Scientist: The target is a translation elongation factor-like protein from a Nitrospinota bacterium.

Target sequence: MGENFIGRVIHYFPRVGVAGIELEGPLATGSRIHISGYTTDLDQIVDSMEVENKSIECASSGDRVAIRVEDRVRENDAIYLVTEKELTAA

Starting minibinder: MSESEEEEEELLRDYVRQVLQFLRERNPKIPENLNVEELVPVVKKYFREDPGPGIYFDIFLRLLKFADEGKSLEAFEKELEEWWKKKKEQ

Here is the predicted structure of the unmutated complex.
Amino acid sequence: MGENFIGRVIHYFPRVGVAGIELEGPLATGSRIHISGYTTDLDQIVDSMEVENKSIECASSGDRVAIRVEDRVRENDAIYLVTEKELTAA
Amino acid sequence: MSESEEEEEELLRDYVRQVLQFLRERNPKIPENLNVEELVPVVKKYFREDPGPGIYFDIFLRLLKFADEGKSLEAFEKELEEWWKKKKEQ
Repeated sequence: MGENFIGRVIHYFPRVGVAGIELEGPLATGSRIHISGYTTDLDQIVDSMEVENKSIECASSGDRVAIRVEDRVRENDAIYLVTEKELTAA
Repeated sequence: MSESEEEEEELLRDYVRQVLQFLRERNPKIPENLNVEELVPVVKKYFREDPGPGIYFDIFLRLLKFADEGKSLEAFEKELEEWWKKKKEQ
């Protein structure tokens, strides 16, 4: 319940709003993620992922994938998978 | 040149400049002929043929590897062409 760490930002491409990330846990398109760092607090849905220039639906620990991000992120920002159980805390 | 082609060229130049800055900060022995003017022509077609976000990270990772290995720009260009050919075949 809550957030599970699943990876980190490797690099951010600001003009196109893309982050390259390295995963330490599973991630699927449609999942909600939280990207957190010293200056970063970003909550979003993963609309698409790409590995080796191919769209994929699921990625695993050890994969390096590209995702669109809705705001600036920084190198080494932590990425958490957000579960629905946290949504009922209110 | 059309406005969209000028915007694409400027985006690509910014991308290459950003990546080169990243590489030089981490590897001070990067060859001087690895510069914006030499790299843009080498990578340009891949960005035109794949408008998705993943190409930015894919090319970034390949540049990172070549900078670590110290290979020539010609070798890098050849390896990019081989990679792209395999992608189309899949």

Colleague: Every structure and binding effect here, however plausible, is computed rather than measured.

Scientist: The first mutant is D14→Y. The binder's D14, in helix 1, forms a salt bridge with target R15. Is predicted binding increased, decreased or unchanged?

Colleague: Greatly decreased, with no reliable placement on the target. Tyrosine has no negative charge to offer the arginine, so the lost salt bridge is a likely cause.

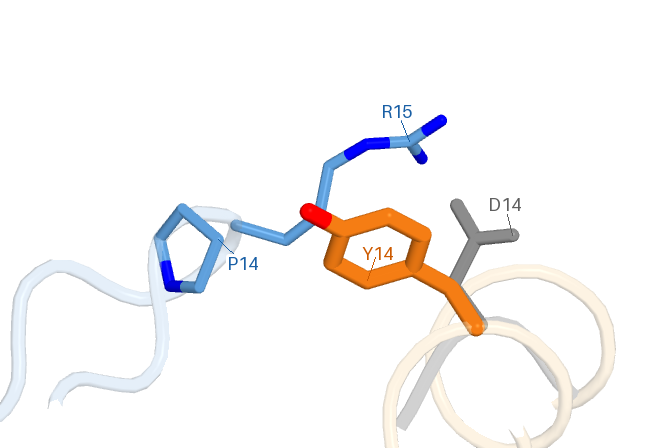
D14→Y overlaid on the incumbent's pose near target P14 and R15, with the old side chain gray, the new one orange and target residues blue. In every panel, a dashed line is a polar contact in that particular model; the text goes by what most predictions agree on, which may be fewer bonds.

Scientist: Y56, in helix 3, rests against target F13 and V16. True or false: Y56→L changes predicted binding very little.

Colleague: False; it deteriorates sharply, and the docking becomes uncertain. Leucine is hydrophobic, but probably cannot replace a broad ring against this patch.

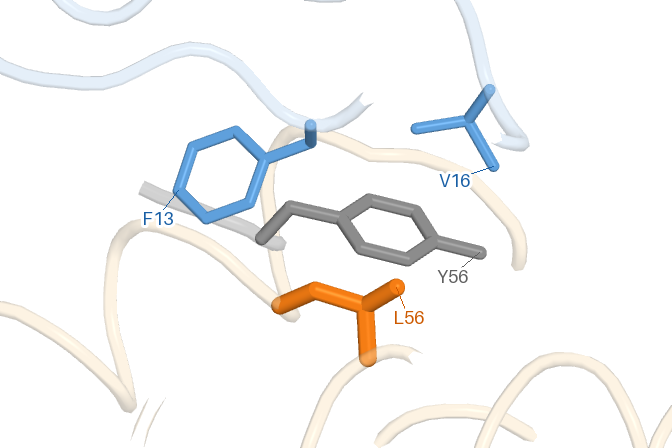
Y56→L overlaid on the incumbent's pose beside target F13 and V16.

Scientist: Now R26→L, G54→D and Y56→I together. R26 has no lasting target contact, G54 grazes target E50, N53 and A66, and Y56 covers F13 and V16. Does this mutant lose affinity?

Colleague: Yes, a great deal is predicted to go, along with any clear binding position. Removing the ring or putting an acid near target E50 could each hurt, but the edits cannot be separated.

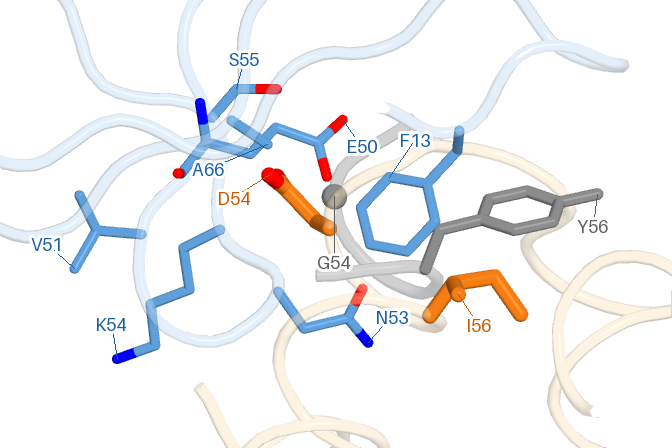
Y56→I and G54→D overlaid on the incumbent's pose near target F13, E50, N53 and A66.

Scientist: D58, in helix 3, lies against target E52 despite their like charges, and hydrogen-bonds to the target's N53 backbone. Could D58→K cost the binder some grip?

Colleague: Yes, the modelled grip loosens greatly, leaving no dependable arrangement. Charge alone would favor lysine, so perhaps the short aspartate's backbone hydrogen bond matters more.

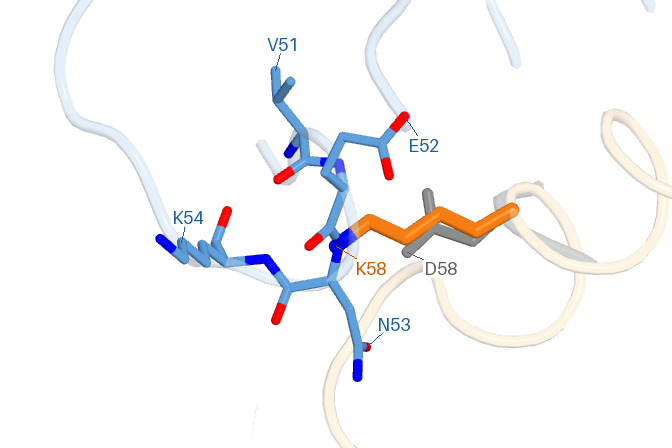
D58→K overlaid on the incumbent's pose beside target E52 and N53.

Scientist: Y56→A trims the side chain touching target F13 and V16 to a methyl group. Which way does affinity shift?

Colleague: Steeply downward in the prediction, again without a trustworthy complex. Together with leucine, this suggests the site needs the ring's large surface.

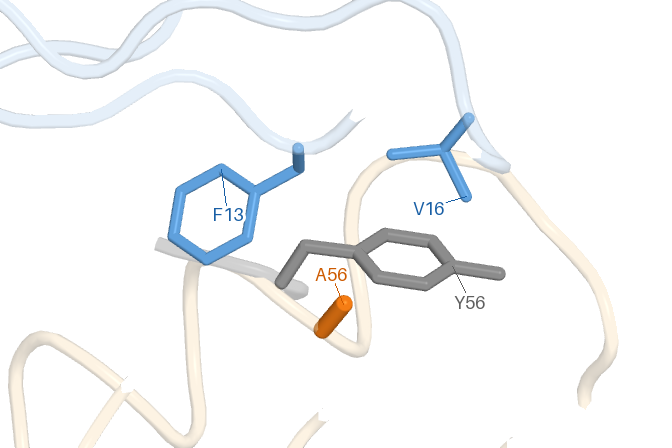
Y56→A beside target F13 and V16.

Scientist: Q18, in helix 1, hydrogen-bonds to target H11. How would you classify the effect of Q18→D on binding?

Colleague: Increased, by prediction, so this mutant becomes the incumbent. D18 keeps the bond to H11, and a carboxylate may suit the histidine better. Elsewhere, new hydrogen bonds join the binder's I55 backbone to target N53, and its K87 to the target's E52 backbone.

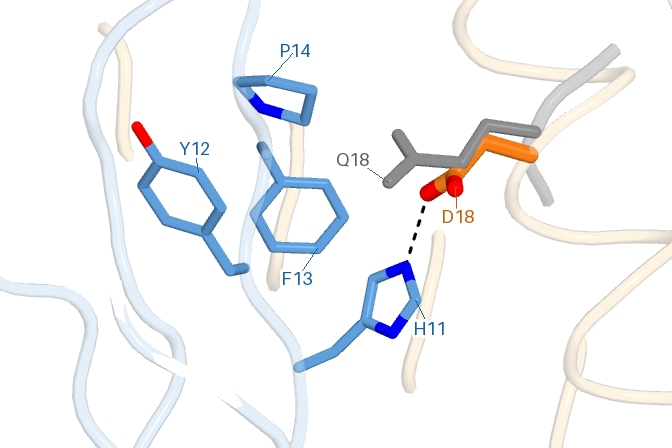
Q18→D near target H11, Y12 and F13.

Scientist: Y15, also in helix 1, leans on target F13. True or false: Y15→W makes little difference to computed binding.

Colleague: False; it deteriorates. Tryptophan still meets F13, but binder K87 loses its bond to the target's E52 backbone. The larger ring may nudge the binder out of position.

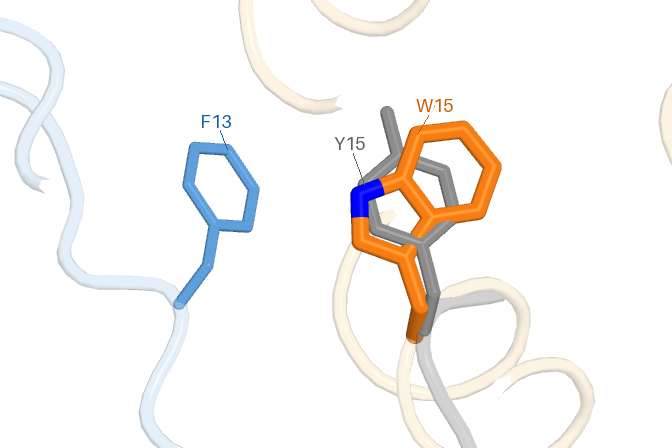
Y15→W beside target F13.

Scientist: In the incumbent, G54 hydrogen-bonds through its backbone to target E50. Does G54→S lose affinity?

Colleague: No, predicted affinity is about preserved, and the incumbent stays. Serine touches E50 and bonds to the target's N53 backbone, while binder I55 loses its bond to N53 and D58 no longer sits close to target E52's charge. These changes may roughly cancel.

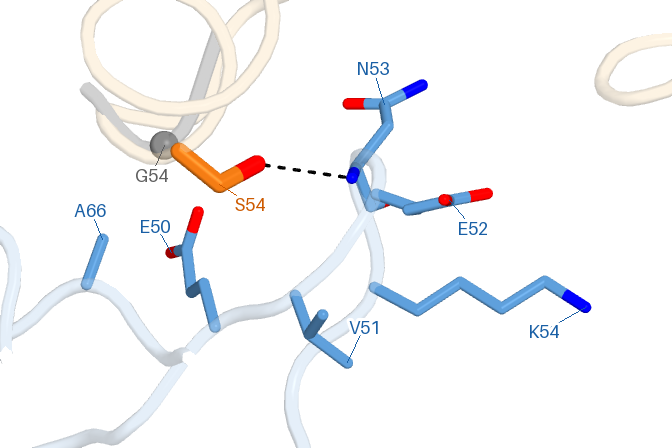
G54→S near target E50, E52 and N53.

Scientist: I55, in helix 3, reaches target N53 with a backbone hydrogen bond. Could I55→L weaken the grip?

Colleague: No, the expected grip stays much as before, so the edit is not kept. Leucine makes the same bond, which presumably depends little on the side chain.

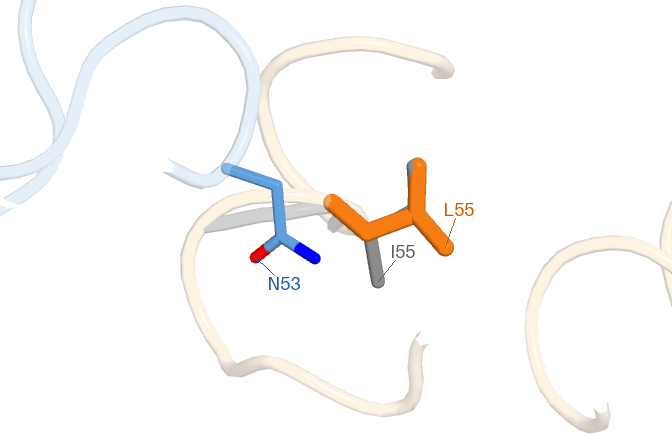
I55→L near target N53.

Scientist: F60, in helix 3, nestles against target I10, H11 and F13. Predict the direction in which F60→W moves affinity.

Colleague: Downward; affinity likely drops. Tryptophan touches the same residues, so the contacts don't explain it, though its bulk may fit less comfortably.

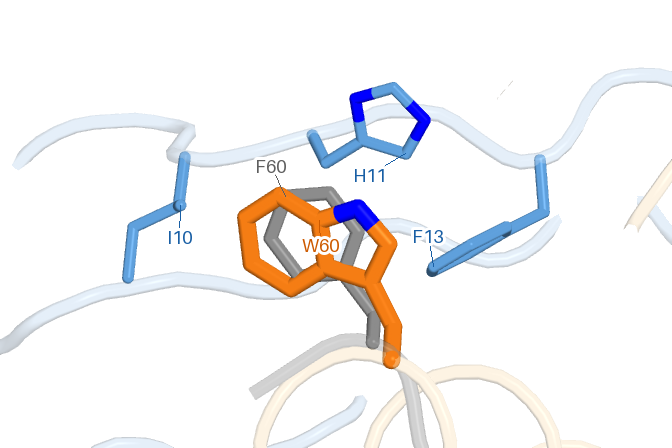
F60→W against target I10, H11 and F13.

Scientist: Next come Q21→D, D50→S and E79→R together. The loop residue D50 touches and hydrogen-bonds to target N53, while the other two make no persistent contact. Is binding increased, decreased or unchanged?

Colleague: Predicted binding is increased, and all three edits enter the incumbent. S50 only brushes N53, and D21 and R79 still lack regular partners on the target. Binder P53 gains contact with target V16, I55 loses its bond to target N53, and D58 is no longer close to target E52's charge. Removing an acid near the target's acidic stretch may help, but no single edit can be credited.

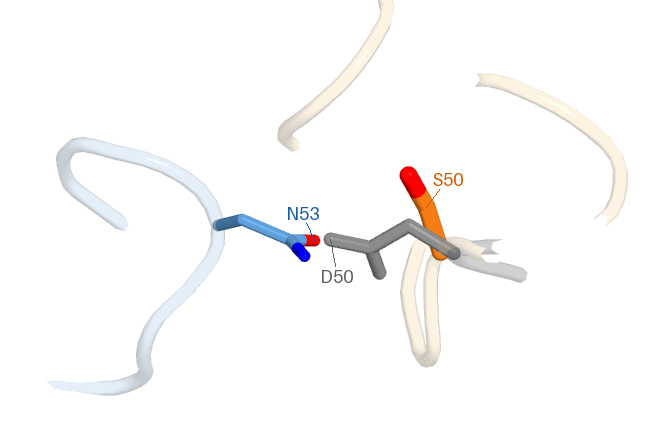
D50→S beside target N53.

Scientist: Take F22→V, P51→L and L61→Y. F22 contacts target H11 and E75, P51 touches target N53, and L61 lies along target R64. True or false: modelled binding hardly changes.

Colleague: False; it deteriorates badly, and no convincing complex emerges. A lost ring, a loop without its rigid proline and added bulk beside R64 are all possible causes.

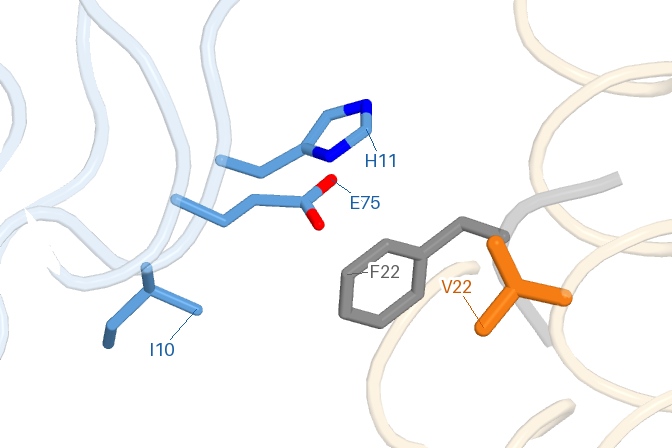
F22→V overlaid on the incumbent's pose near target I10, H11 and E75.

Scientist: With L61→F alone, replacing that leucine against target R64, is affinity lost?

Colleague: Yes, the predicted loss is large. F61 reaches target I10 as well as R64, while binder F57 loses both and picks up target H11 and V18. Binder V19 gains target F13, and P53 loses V16. The new ring seems to push F57 out of its seat.

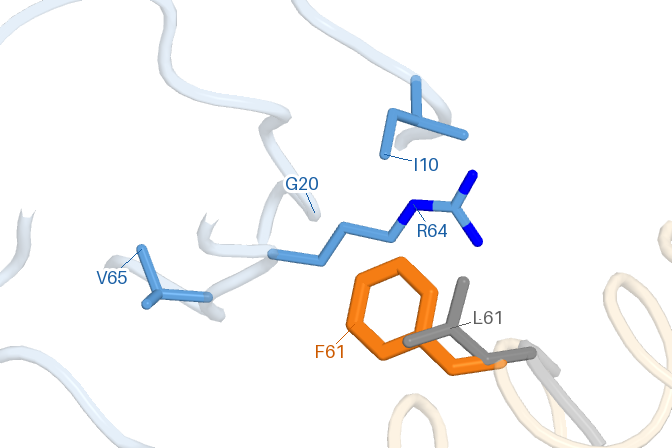
L61→F near target I10, G20, R64 and V65.

Scientist: Y15→F removes the hydroxyl from the ring that meets target F13. Could that cost some grip?

Colleague: No, the computed grip is about the same, and the incumbent keeps tyrosine. Phenylalanine holds the F13 contact, and binder W84 gains one with target N53. The hydroxyl appears dispensable.

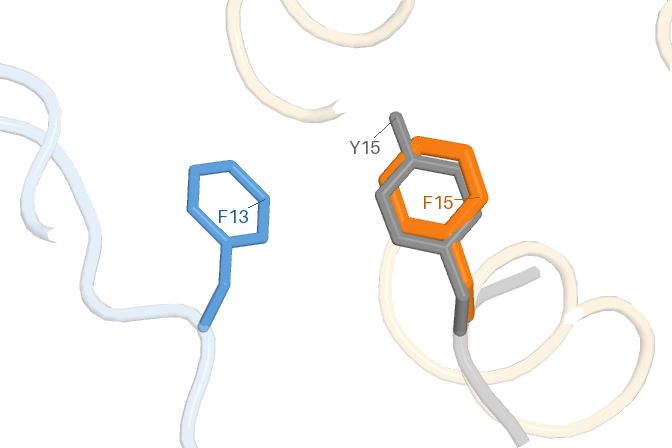
Y15→F beside target F13.

Scientist: Consider D14→G, R26→K and Y56→G. D14 pairs with target R15, R26 now forms a salt bridge with target E75, and Y56 sits on F13 and V16. Where does affinity go?

Colleague: Far downward in the prediction, with no settled binding mode. That fits the earlier losses at binder positions 14 and 56, and glycines can also destabilize helices. The lysine's own effect is unknown.

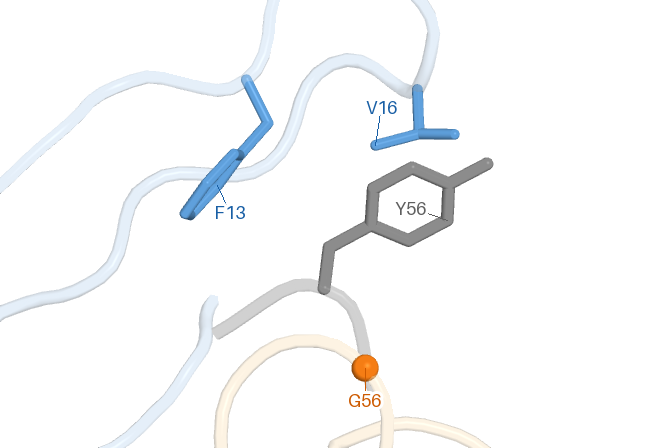
Y56→G overlaid on the incumbent's pose beside target F13 and V16.

Scientist: Y15→L swaps the ring against target F13 for a branched aliphatic chain. Classify its effect on binding.

Colleague: Strongly decreased, as modelled. Leucine still touches F13, but binder P53 loses target V16. Since phenylalanine is tolerated and tryptophan does worse, this position seems to want a single flat aromatic ring.

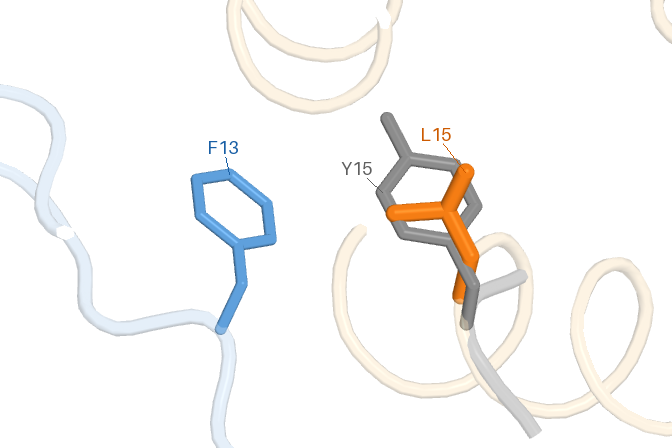
Y15→L beside target F13.

Scientist: K87, in helix 4, hydrogen-bonds to the target's E52 backbone. True or false: K87→V leaves predicted binding nearly unchanged.

Colleague: False; it improves, making this mutant the incumbent. Valine settles against target E52 and N53, and binder W84 gains contact with N53, although W83 loses its hydrogen bond to E52. Snug contact with this loop may be worth more than a flexible lysine's exposed bond.

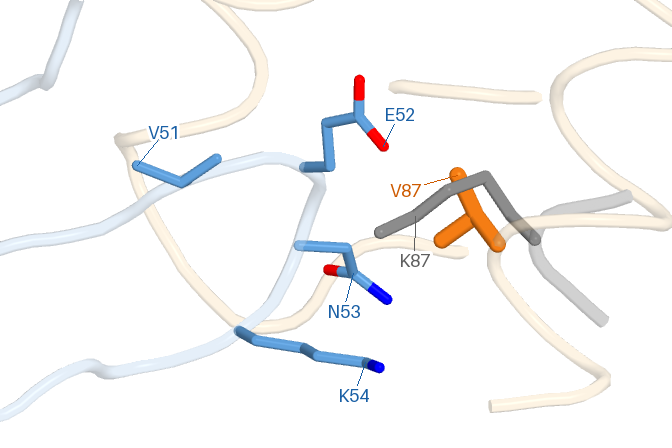
K87→V beside target E52 and N53.

Scientist: Which design is best overall?

Colleague: This incumbent, carrying Q18→D, Q21→D, D50→S, E79→R and K87→V. It is predicted to bind far better than the start, with a confidently modelled interface.

Final sequence: MSESEEEEEELLRDYVRDVLDFLRERNPKIPENLNVEELVPVVKKYFRESPGPGIYFDIFLRLLKFADEGKSLEAFEKRLEEWWKKVKEQ

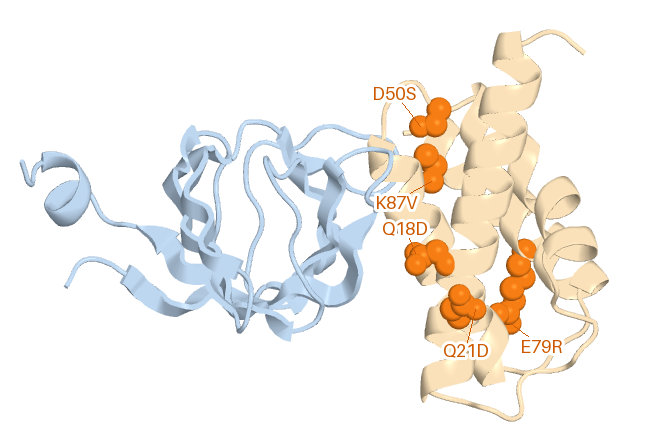
The whole final complex, with the target pale blue, the binder pale orange and side chains that differ from the start as orange spheres.

Scientist: So what does this target want from a binder?

Colleague: The predictions favor an aromatic core around target F13, with tyrosine or phenylalanine at binder position 15, tyrosine at 56 and phenylalanine at 60. Binder F57, never edited, lies across target I10, F13, G20 and R64 through A66, and a leucine at 61 appears to leave it room.

Around that core, they favor binder aspartates at 14 for target R15, at 18 for H11, and at 58 for the backbone of the E52–N53 loop, with a compact valine at 87 against that same loop. Binder F22 and R26 also meet target E75, though neither is tested alone.

They argue against aliphatic replacements at binder positions 15 and 56, tryptophan at 15 or 60, a ring at 61, giving up the salt bridge at 14, and putting lysine at 58 merely because an acid lies nearby.